How does a binder grip helices that mix greasy side chains and tyrosines with charged lysine and glutamate? It must cover the nonpolar surface without stranding polar groups away from water. Here the target is a DUF2624 domain-containing protein from Lentibacillus, and the binder is a nanobody. All structures and effects on binding come from computational prediction, not measurement.

Target: MNDILKTIMMGKLKSLSEKELMGYARQYGFNLTQQEAQDMIAYIKQNQVDPFSEQGRTILFNDLASITDRQTAQKAERLFREIIKTYGIDHMF

Starting nanobody: EVQLVESGGGLVQPGGSLRLSCAASGRSFPFGIMGWYRQAPGKGRELVAGIFSDSNITGYADSVKGRFTISRDNAKNTLYLQMNSLRPEDTAVYYCAFSPTGRIGGSIRAYIYWGQGTLVTVSS

Folding the sequences together gives this model.
């Protein structure tokens, strides 16, 4: 994973507002409650999340499943893997 | 669809400056990553600088940090790269890219739009 991509994505995660998260959730077909969005934001800000490693993704999405549910967390992980794959492919050439 | 057109490349002496522009036309996307890539002769294409389409969160390759600045003018739908203190190793074709993610036909899709590139040559 390119350090530039990690930097901008981590910056976005750490600066993410509840309003932005709710908007993205609707855009991508997630049905989050306001409380779930607040809890997700708090979790991200209070913890060292590392979505760019396999172990970090496992911890993150298991913890997000506790905040929401297993199905929602699995859907979010698949979306994140697609995003990383798309942005990361050009660095391998 | 989105069309990207780069401009502003050219020949410049070491230590000089150039400002690259990337005009985007067509349908705009509410979320995505815009970026500048470069490809030096005989090398692979590398991401140099990135910015989100809906915020000012930026990132730079270590080789250009402090010398290059990515920016965006939403009113003009234009992405910029200000390149200062240019070095011969910055010589490359520079490409603008926009990587939107969104729902298309009920499916989540992620893909990259590329410009045709603009040549920057840094030489005495």
């Amino acid at each position: 994973m390119n350090d530039i991509l990690k930097t901008i994505m981590m910056g976005k995660l750490k600066s993410l507002s509840e309003k932005e998260l709710m908007g993205y959730a609707r855009q991508y077909g997630f049905n989050l409650t306001q409380q779930e969005a607040q809890d997700m934001i708090a979790y991200i800000k209070q913890n060292q999340v590392d979505p760019f490693s396999e172990q970090g993704r496992t911890i993150l999405f298991n913890d997000l499943a506790s905040i929401t549910d297993r199905q929602t967390a699995q859907k979010a992980e698949r979306l994140f893997r697609e995003i990383i794959k798309t942005y990361g492919i050009d660095h391998m050439f | 669809e989105v069309q990207l057109v780069e401009s502003g490349g050219g020949l410049v002496q070491p230590g000089g400056s150039l400002r690259l522009s990337c005009a985007a036309s067509g349908r705009s996307f509410p979320f995505g990553i815009m970026g500048w890539y470069r490809q030096a002769p005989g090398k692979g294409r590398e991401l140099v600088a990135g910015i989100f389409s809906d915020s000012n969160i930026t990132g730079y390759a270590d080789s250009v940090k402090g010398r290059f600045t990515i920016s965006r003018d939403n009113a003009k739908n234009t992405l910029y790269l200000q390149m200062n203190s240019l070095r011969p190793e910055d010589t490359a074709v520079y490409y603008c890219a926009f990587s939107p993610t969104g729902r298309i036909g009920g499916s989540i899709r992620a893909y990259i739009y590329w410009g045709q590139g603009t040549l920057v040559t840094v030489s005495s």

Numbering runs sequentially along each chain, not by an antibody scheme.

## Positions 50 and 52

Binder Gly50 grazes the target's Ile4 and Ile8, while Phe52 rests on its Ile8, Met9 and Lys12. What follows from alanine in place of Gly50 and histidine in place of Phe52? Predicted affinity falls. No reliable binding arrangement emerges, so neither change can be singled out.

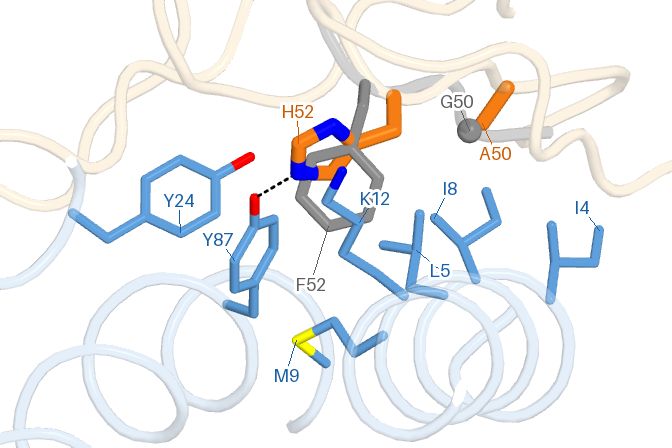
Histidine 52 and alanine 50 near target Ile4, Ile8, Met9 and Lys12, with old side chains gray, new ones orange and target residues blue. Here and below, any dashes link polar atoms that lie close in one sampled model; only those that persist from model to model count as bonds in the text.

## Position 55

What about arginine in place of Ser55, which brushes the target's Lys12? The variant underperforms in silico and has no dependable pose. Repulsion between positive charges is a plausible cause.

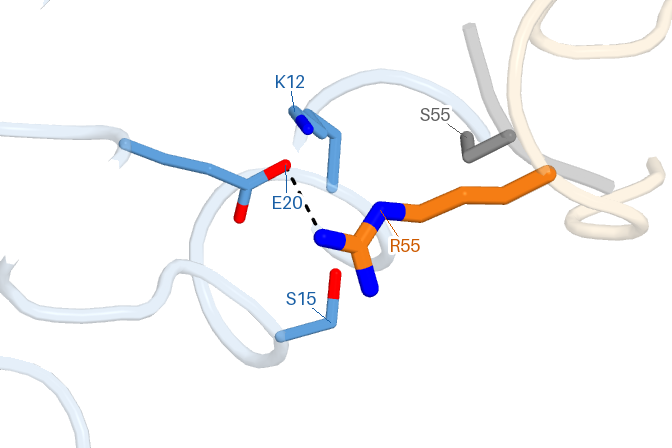
Arginine in place of Ser55, near target Lys12, Ser15 and Glu20.

## Positions 101 and 109

Binder Thr101 lies against the target's Tyr28 and Ile83, with a backbone hydrogen bond to Tyr28; Arg109 makes no lasting contact. How do isoleucine in place of Thr101 and lysine in place of Arg109 fare? Predicted affinity rises, and both are carried forward. The contacts stay the same. Isoleucine may suit these nonpolar neighbors better than threonine, though neither change is tested alone.

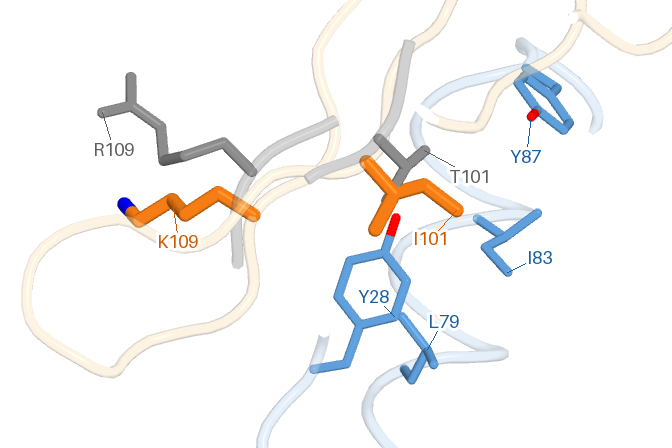
Isoleucine 101 and lysine 109, with target Tyr28, Leu79, Ile83 and Tyr87.

## Positions 33 and 52

Binder Ile33 touches the target's Leu5 and Tyr87, its backbone bonding to the latter. What happens with threonine in place of Ile33 and isoleucine in place of Phe52, beside target Ile8? Predicted affinity falls sharply, with no trustworthy pose. Lost nonpolar coverage could be responsible.

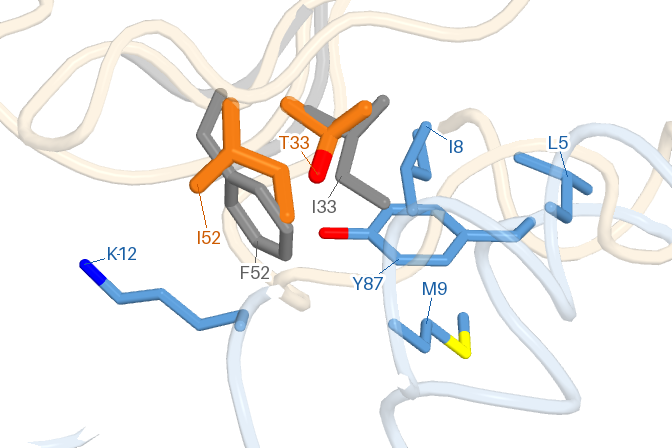
Threonine 33 and isoleucine 52, overlaid on the earlier pose near target Leu5, Ile8 and Tyr87.

## Positions 52 and 108

Take tyrosine in place of Phe52, and leucine in place of Ile108, which meets the target's Tyr28 and Leu79. Does it matter? Predicted affinity holds about level, so neither is kept. Tyrosine retains phenylalanine's partners and leucine adds target Phe30. Losses may offset this: binder Ile33 gives up its hydrogen bond, and Arg103 nears the like-charged target Lys75.

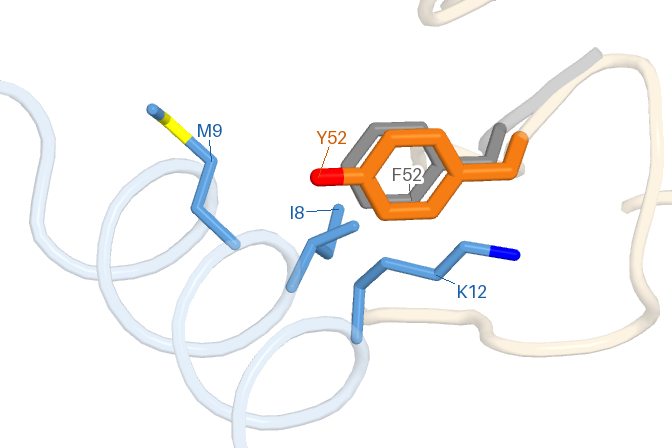
Tyrosine in place of Phe52, with target Ile8, Met9 and Lys12.

## Positions 31 and 111

Binder Phe31 leans on the target's Tyr24, and Tyr111 skims its Thr86. What of tyrosine in place of Phe31 with threonine in place of Tyr111? The pair underperforms in silico. Tyr31 also reaches target Gln27, while binder Ala110 leaves target Glu82, but these shifts offer no clear explanation.

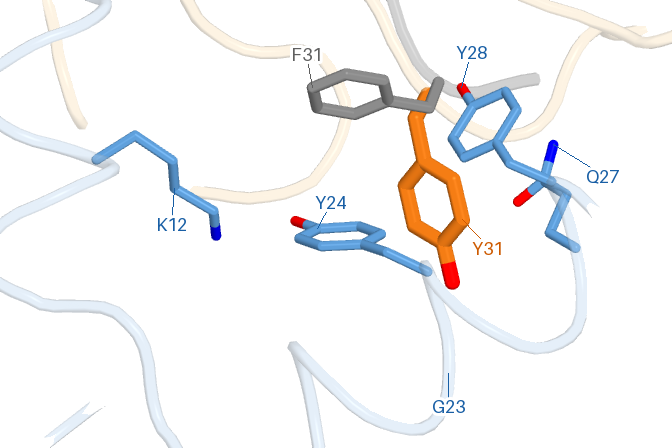
Tyrosine in place of Phe31, near target Tyr24, Gln27 and Tyr28.

## Positions 52 and 108 again

How about glutamate in place of Phe52, by the target's Met9 and Lys12, with valine in place of Ile108, by its Leu79? Predicted affinity drops steeply, and no convincing pose remains. Both changes remove nonpolar surface, and together they may remove too much.

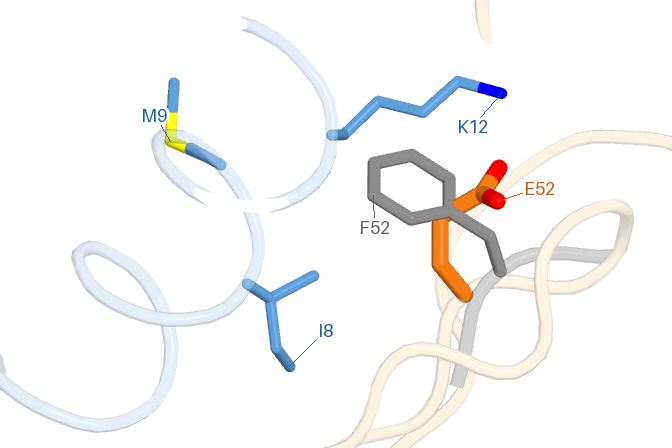
Glutamate in place of Phe52, with target Ile8, Met9 and Lys12.

## Positions 54 and 99

Binder Asp54 forms a salt bridge with the target's Lys12 and a hydrogen bond with its Tyr24. Ser99 sits against target Tyr87 and bonds to it through the backbone. What do proline in place of Asp54 and asparagine in place of Ser99 bring? The variant badly underperforms in silico, without a credible pose. Proline cannot supply aspartate's polar bonds, though asparagine may contribute too.

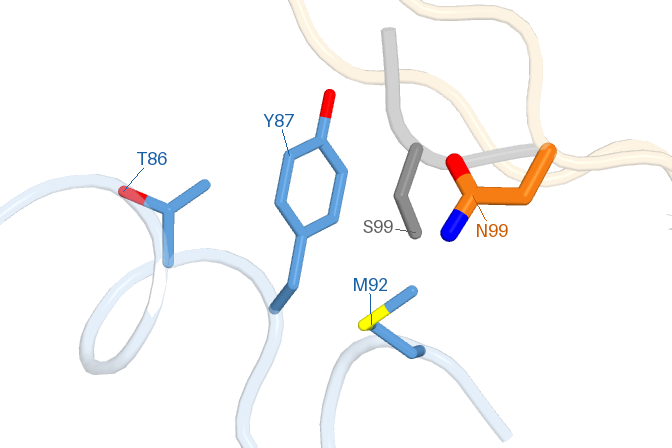
Asparagine in place of Ser99, near target Thr86, Tyr87 and Met92.

## Positions 103 and 111

Binder Arg103 lies along the target's Tyr28. What comes of tyrosine in place of Arg103, plus asparagine in place of Tyr111 at the edge of target Thr86? Predicted affinity is essentially unchanged, and neither is adopted. Each new residue keeps its predecessor's contact, which may explain the tie, although binder Ala110 loses target Glu82.

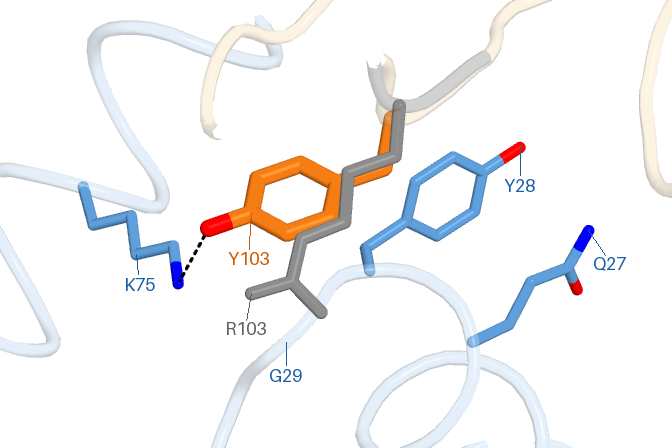
Tyrosine in place of Arg103, near target Tyr28, Gly29 and Lys75.

## Positions 52 and 103

Suppose we have tyrosine in place of Phe52, over the target's Ile8, Met9 and Lys12, and serine in place of Arg103, next to its Tyr28? Predicted affinity falls. Tyr52 now misses Met9, and Ser103 holds nothing steadily. Since tyrosine was tolerated earlier, the short serine is the likelier cause.

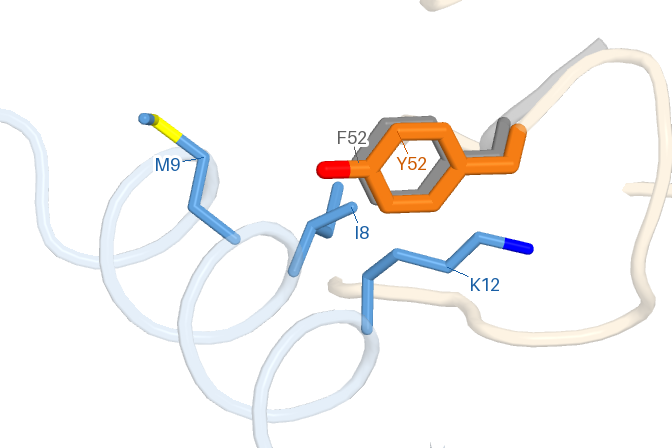
Tyrosine in place of Phe52, beside target Ile8, Met9 and Lys12.

## Position 99

What does lysine in place of Ser99 do against the target's Tyr87? It underperforms in silico. The Tyr87 contacts survive and new ones appear, but binder Ile101 and Arg103 no longer press on target Tyr28. The longer side chain seems to displace the loop.

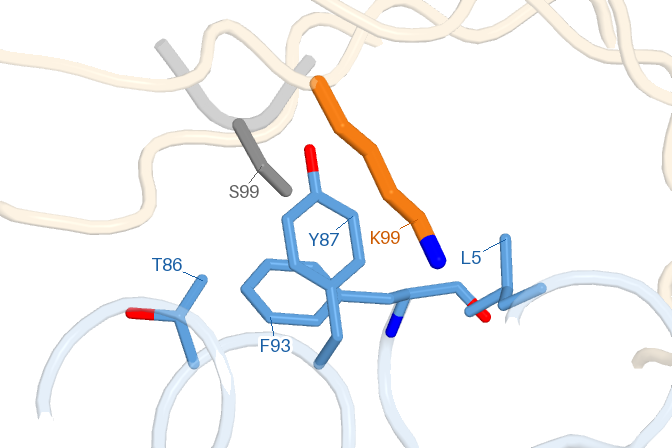
Lysine in place of Ser99, near target Leu5, Tyr87 and Phe93.

## Positions 59 and 112

Binder Gly59 only just reaches the target's Ile4 and Ile8, and Ile112 has no regular partner. What is the effect of leucine in place of Gly59 and tryptophan in place of Ile112? Predicted affinity plunges, leaving the pose uncertain. Either larger residue could crowd the interface or disturb the nanobody itself.

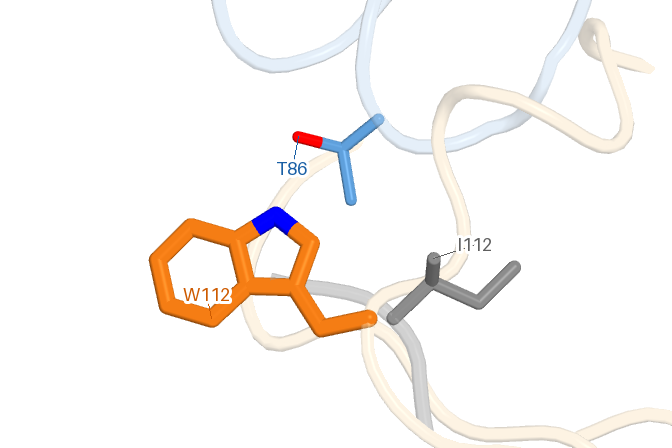
Tryptophan in place of Ile112, overlaid on the earlier pose near target Thr86.

## Position 54

How does glycine in place of Asp54, partner to the target's Lys12 and Tyr24, compare with the best design so far? Predicted affinity falls. Both polar bonds vanish, and binder Phe52 slips off target Met9. As a lone change, this suggests that the carboxylate helps anchor the loop.

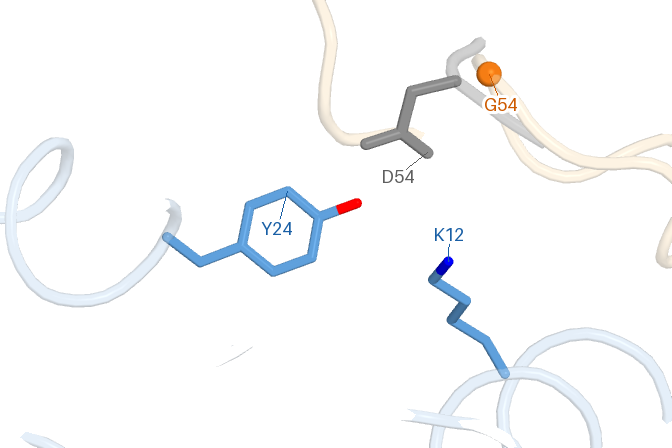
Glycine in place of Asp54, with target Lys12 and Tyr24.

## Positions 54 and 55

And threonine in place of Asp54 with tyrosine in place of Ser55, both beside the target's Lys12? This variant underperforms in silico by a wide margin and finds no secure pose. The acid is again missing, and the bulky ring may compound that loss.

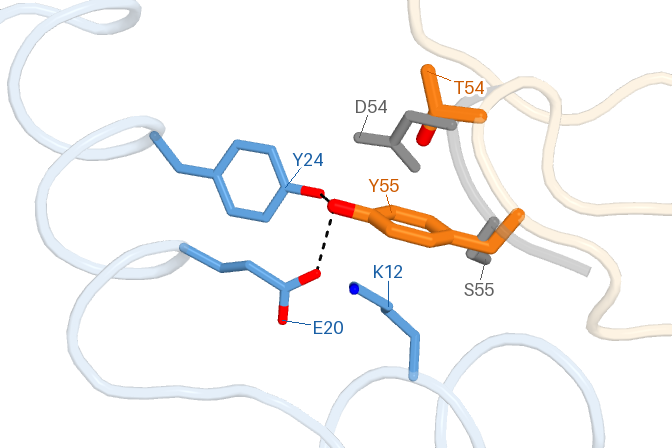
Threonine 54 and tyrosine 55, near target Lys12, Glu20 and Tyr24.

## Positions 103 and 110

Binder Ala110 touches the target's Glu82 and Thr86. What results from glycine in place of Ala110, with tyrosine in place of Arg103 against target Tyr28? The variant outperforms in silico and becomes the best design so far. Tyr103 covers target Tyr28 and Gly29 and hydrogen-bonds to Lys75, while the Gly110 backbone bonds to Glu82. Tyrosine brought no gain with its earlier partner, so perhaps glycine lets the loop settle closer.

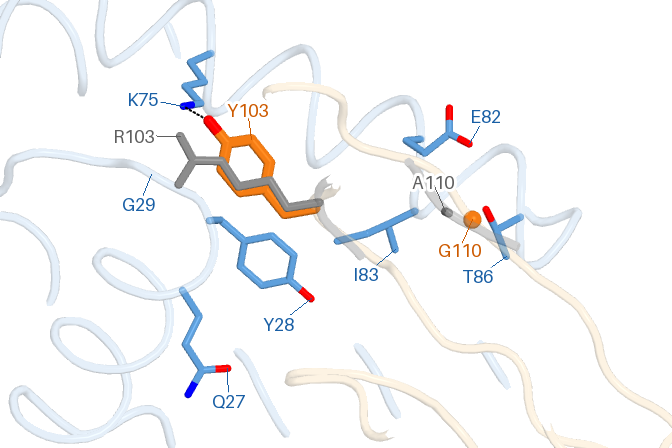
Tyrosine 103 and glycine 110, with target Tyr28, Gly29, Lys75 and Glu82.

## Positions 32 and 33

Binder Gly32 grazes the target's Tyr87, while Ile33 holds both that ring and target Leu5. What do proline in place of Gly32 and leucine in place of Ile33 do? Predicted affinity declines. Leu33 loses Leu5 and the backbone bond to Tyr87, possibly through its different branching or proline's rigidity.

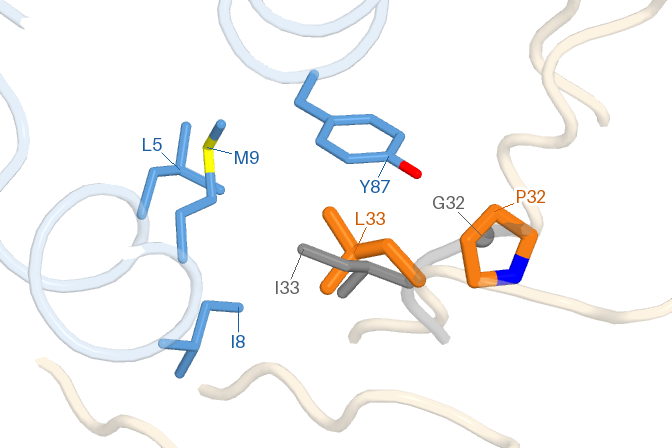
Proline 32 and leucine 33, near target Leu5, Ile8 and Tyr87.

## Positions 101 and 112

Binder Ile101 now contacts the target's Tyr28, Ile83 and Thr86, and Ile112 brushes Thr86. How do tryptophan in place of Ile101 and asparagine in place of Ile112 perform? They underperform in silico. Trp101 gives up Thr86, and binder Gly110 loses its bond to target Glu82. The large ring may push the loop outward, though asparagine's part is unknown.

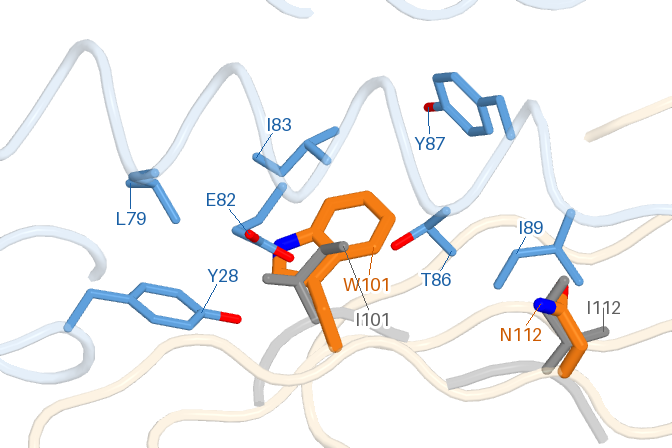
Tryptophan 101 and asparagine 112, near target Tyr28, Glu82, Ile83 and Thr86.

## Position 52

What does glutamate in place of Phe52 do on its own, facing the target's Ile8, Met9 and Lys12? Predicted affinity rises, and the change is kept. Glu52 takes over the salt bridge to Lys12 from Asp54. Binder Ile33 reaches target Ile8, and Phe31 reaches Lys12 and Tyr87, probably making up for the missing ring. Glutamate's earlier setback may reflect the accompanying valine or the different residues then at 103 and 110.

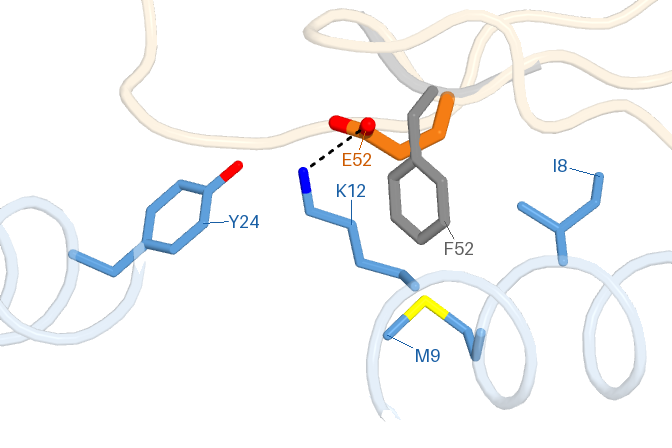
Glutamate in place of Phe52, with target Ile8, Met9, Lys12 and Tyr24.

## What the target wants

This last variant is the best overall, carrying Glu52, Ile101, Tyr103, Lys109 and Gly110. It far outperforms the start in silico, with a confidently predicted interface.

Final nanobody: EVQLVESGGGLVQPGGSLRLSCAASGRSFPFGIMGWYRQAPGKGRELVAGIESDSNITGYADSVKGRFTISRDNAKNTLYLQMNSLRPEDTAVYYCAFSPIGYIGGSIKGYIYWGQGTLVTVSS

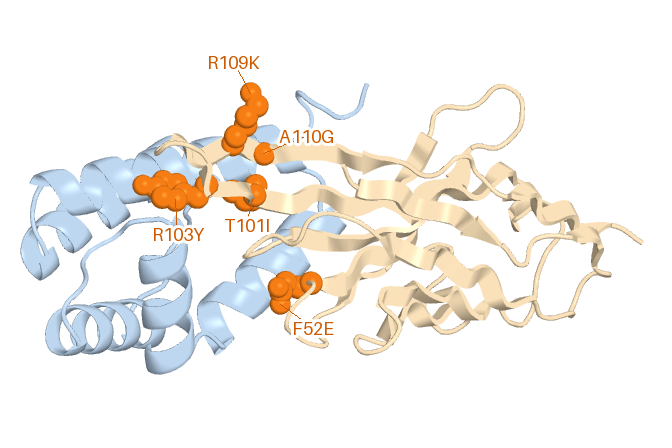
The final complex, with the target pale blue, the binder pale orange and changed side chains as orange spheres.

The predictions favor nonpolar cover for the target's Leu5, Ile8, Met9, Tyr24 and Tyr87, supplied chiefly by binder Phe31 and Ile33, with Leu47 and Ile57 alongside. They favor an acid facing target Lys12, here Glu52, with Asp54 retained to bond to target Tyr24.

In the long CDR3 loop, the modelled preference is for small Ser99 against target Tyr87, Ile101 between target Tyr28 and Ile83, a ring at 103 over Tyr28, Ile108 on target Leu79, and Gly110 offering its backbone to target Glu82.

The predictions discourage positive charge at 55, a long side chain at 99 and removal of Asp54. Added bulk at 59 and 112, or tryptophan at 101, also looks unfavorable, though that evidence comes only from paired changes.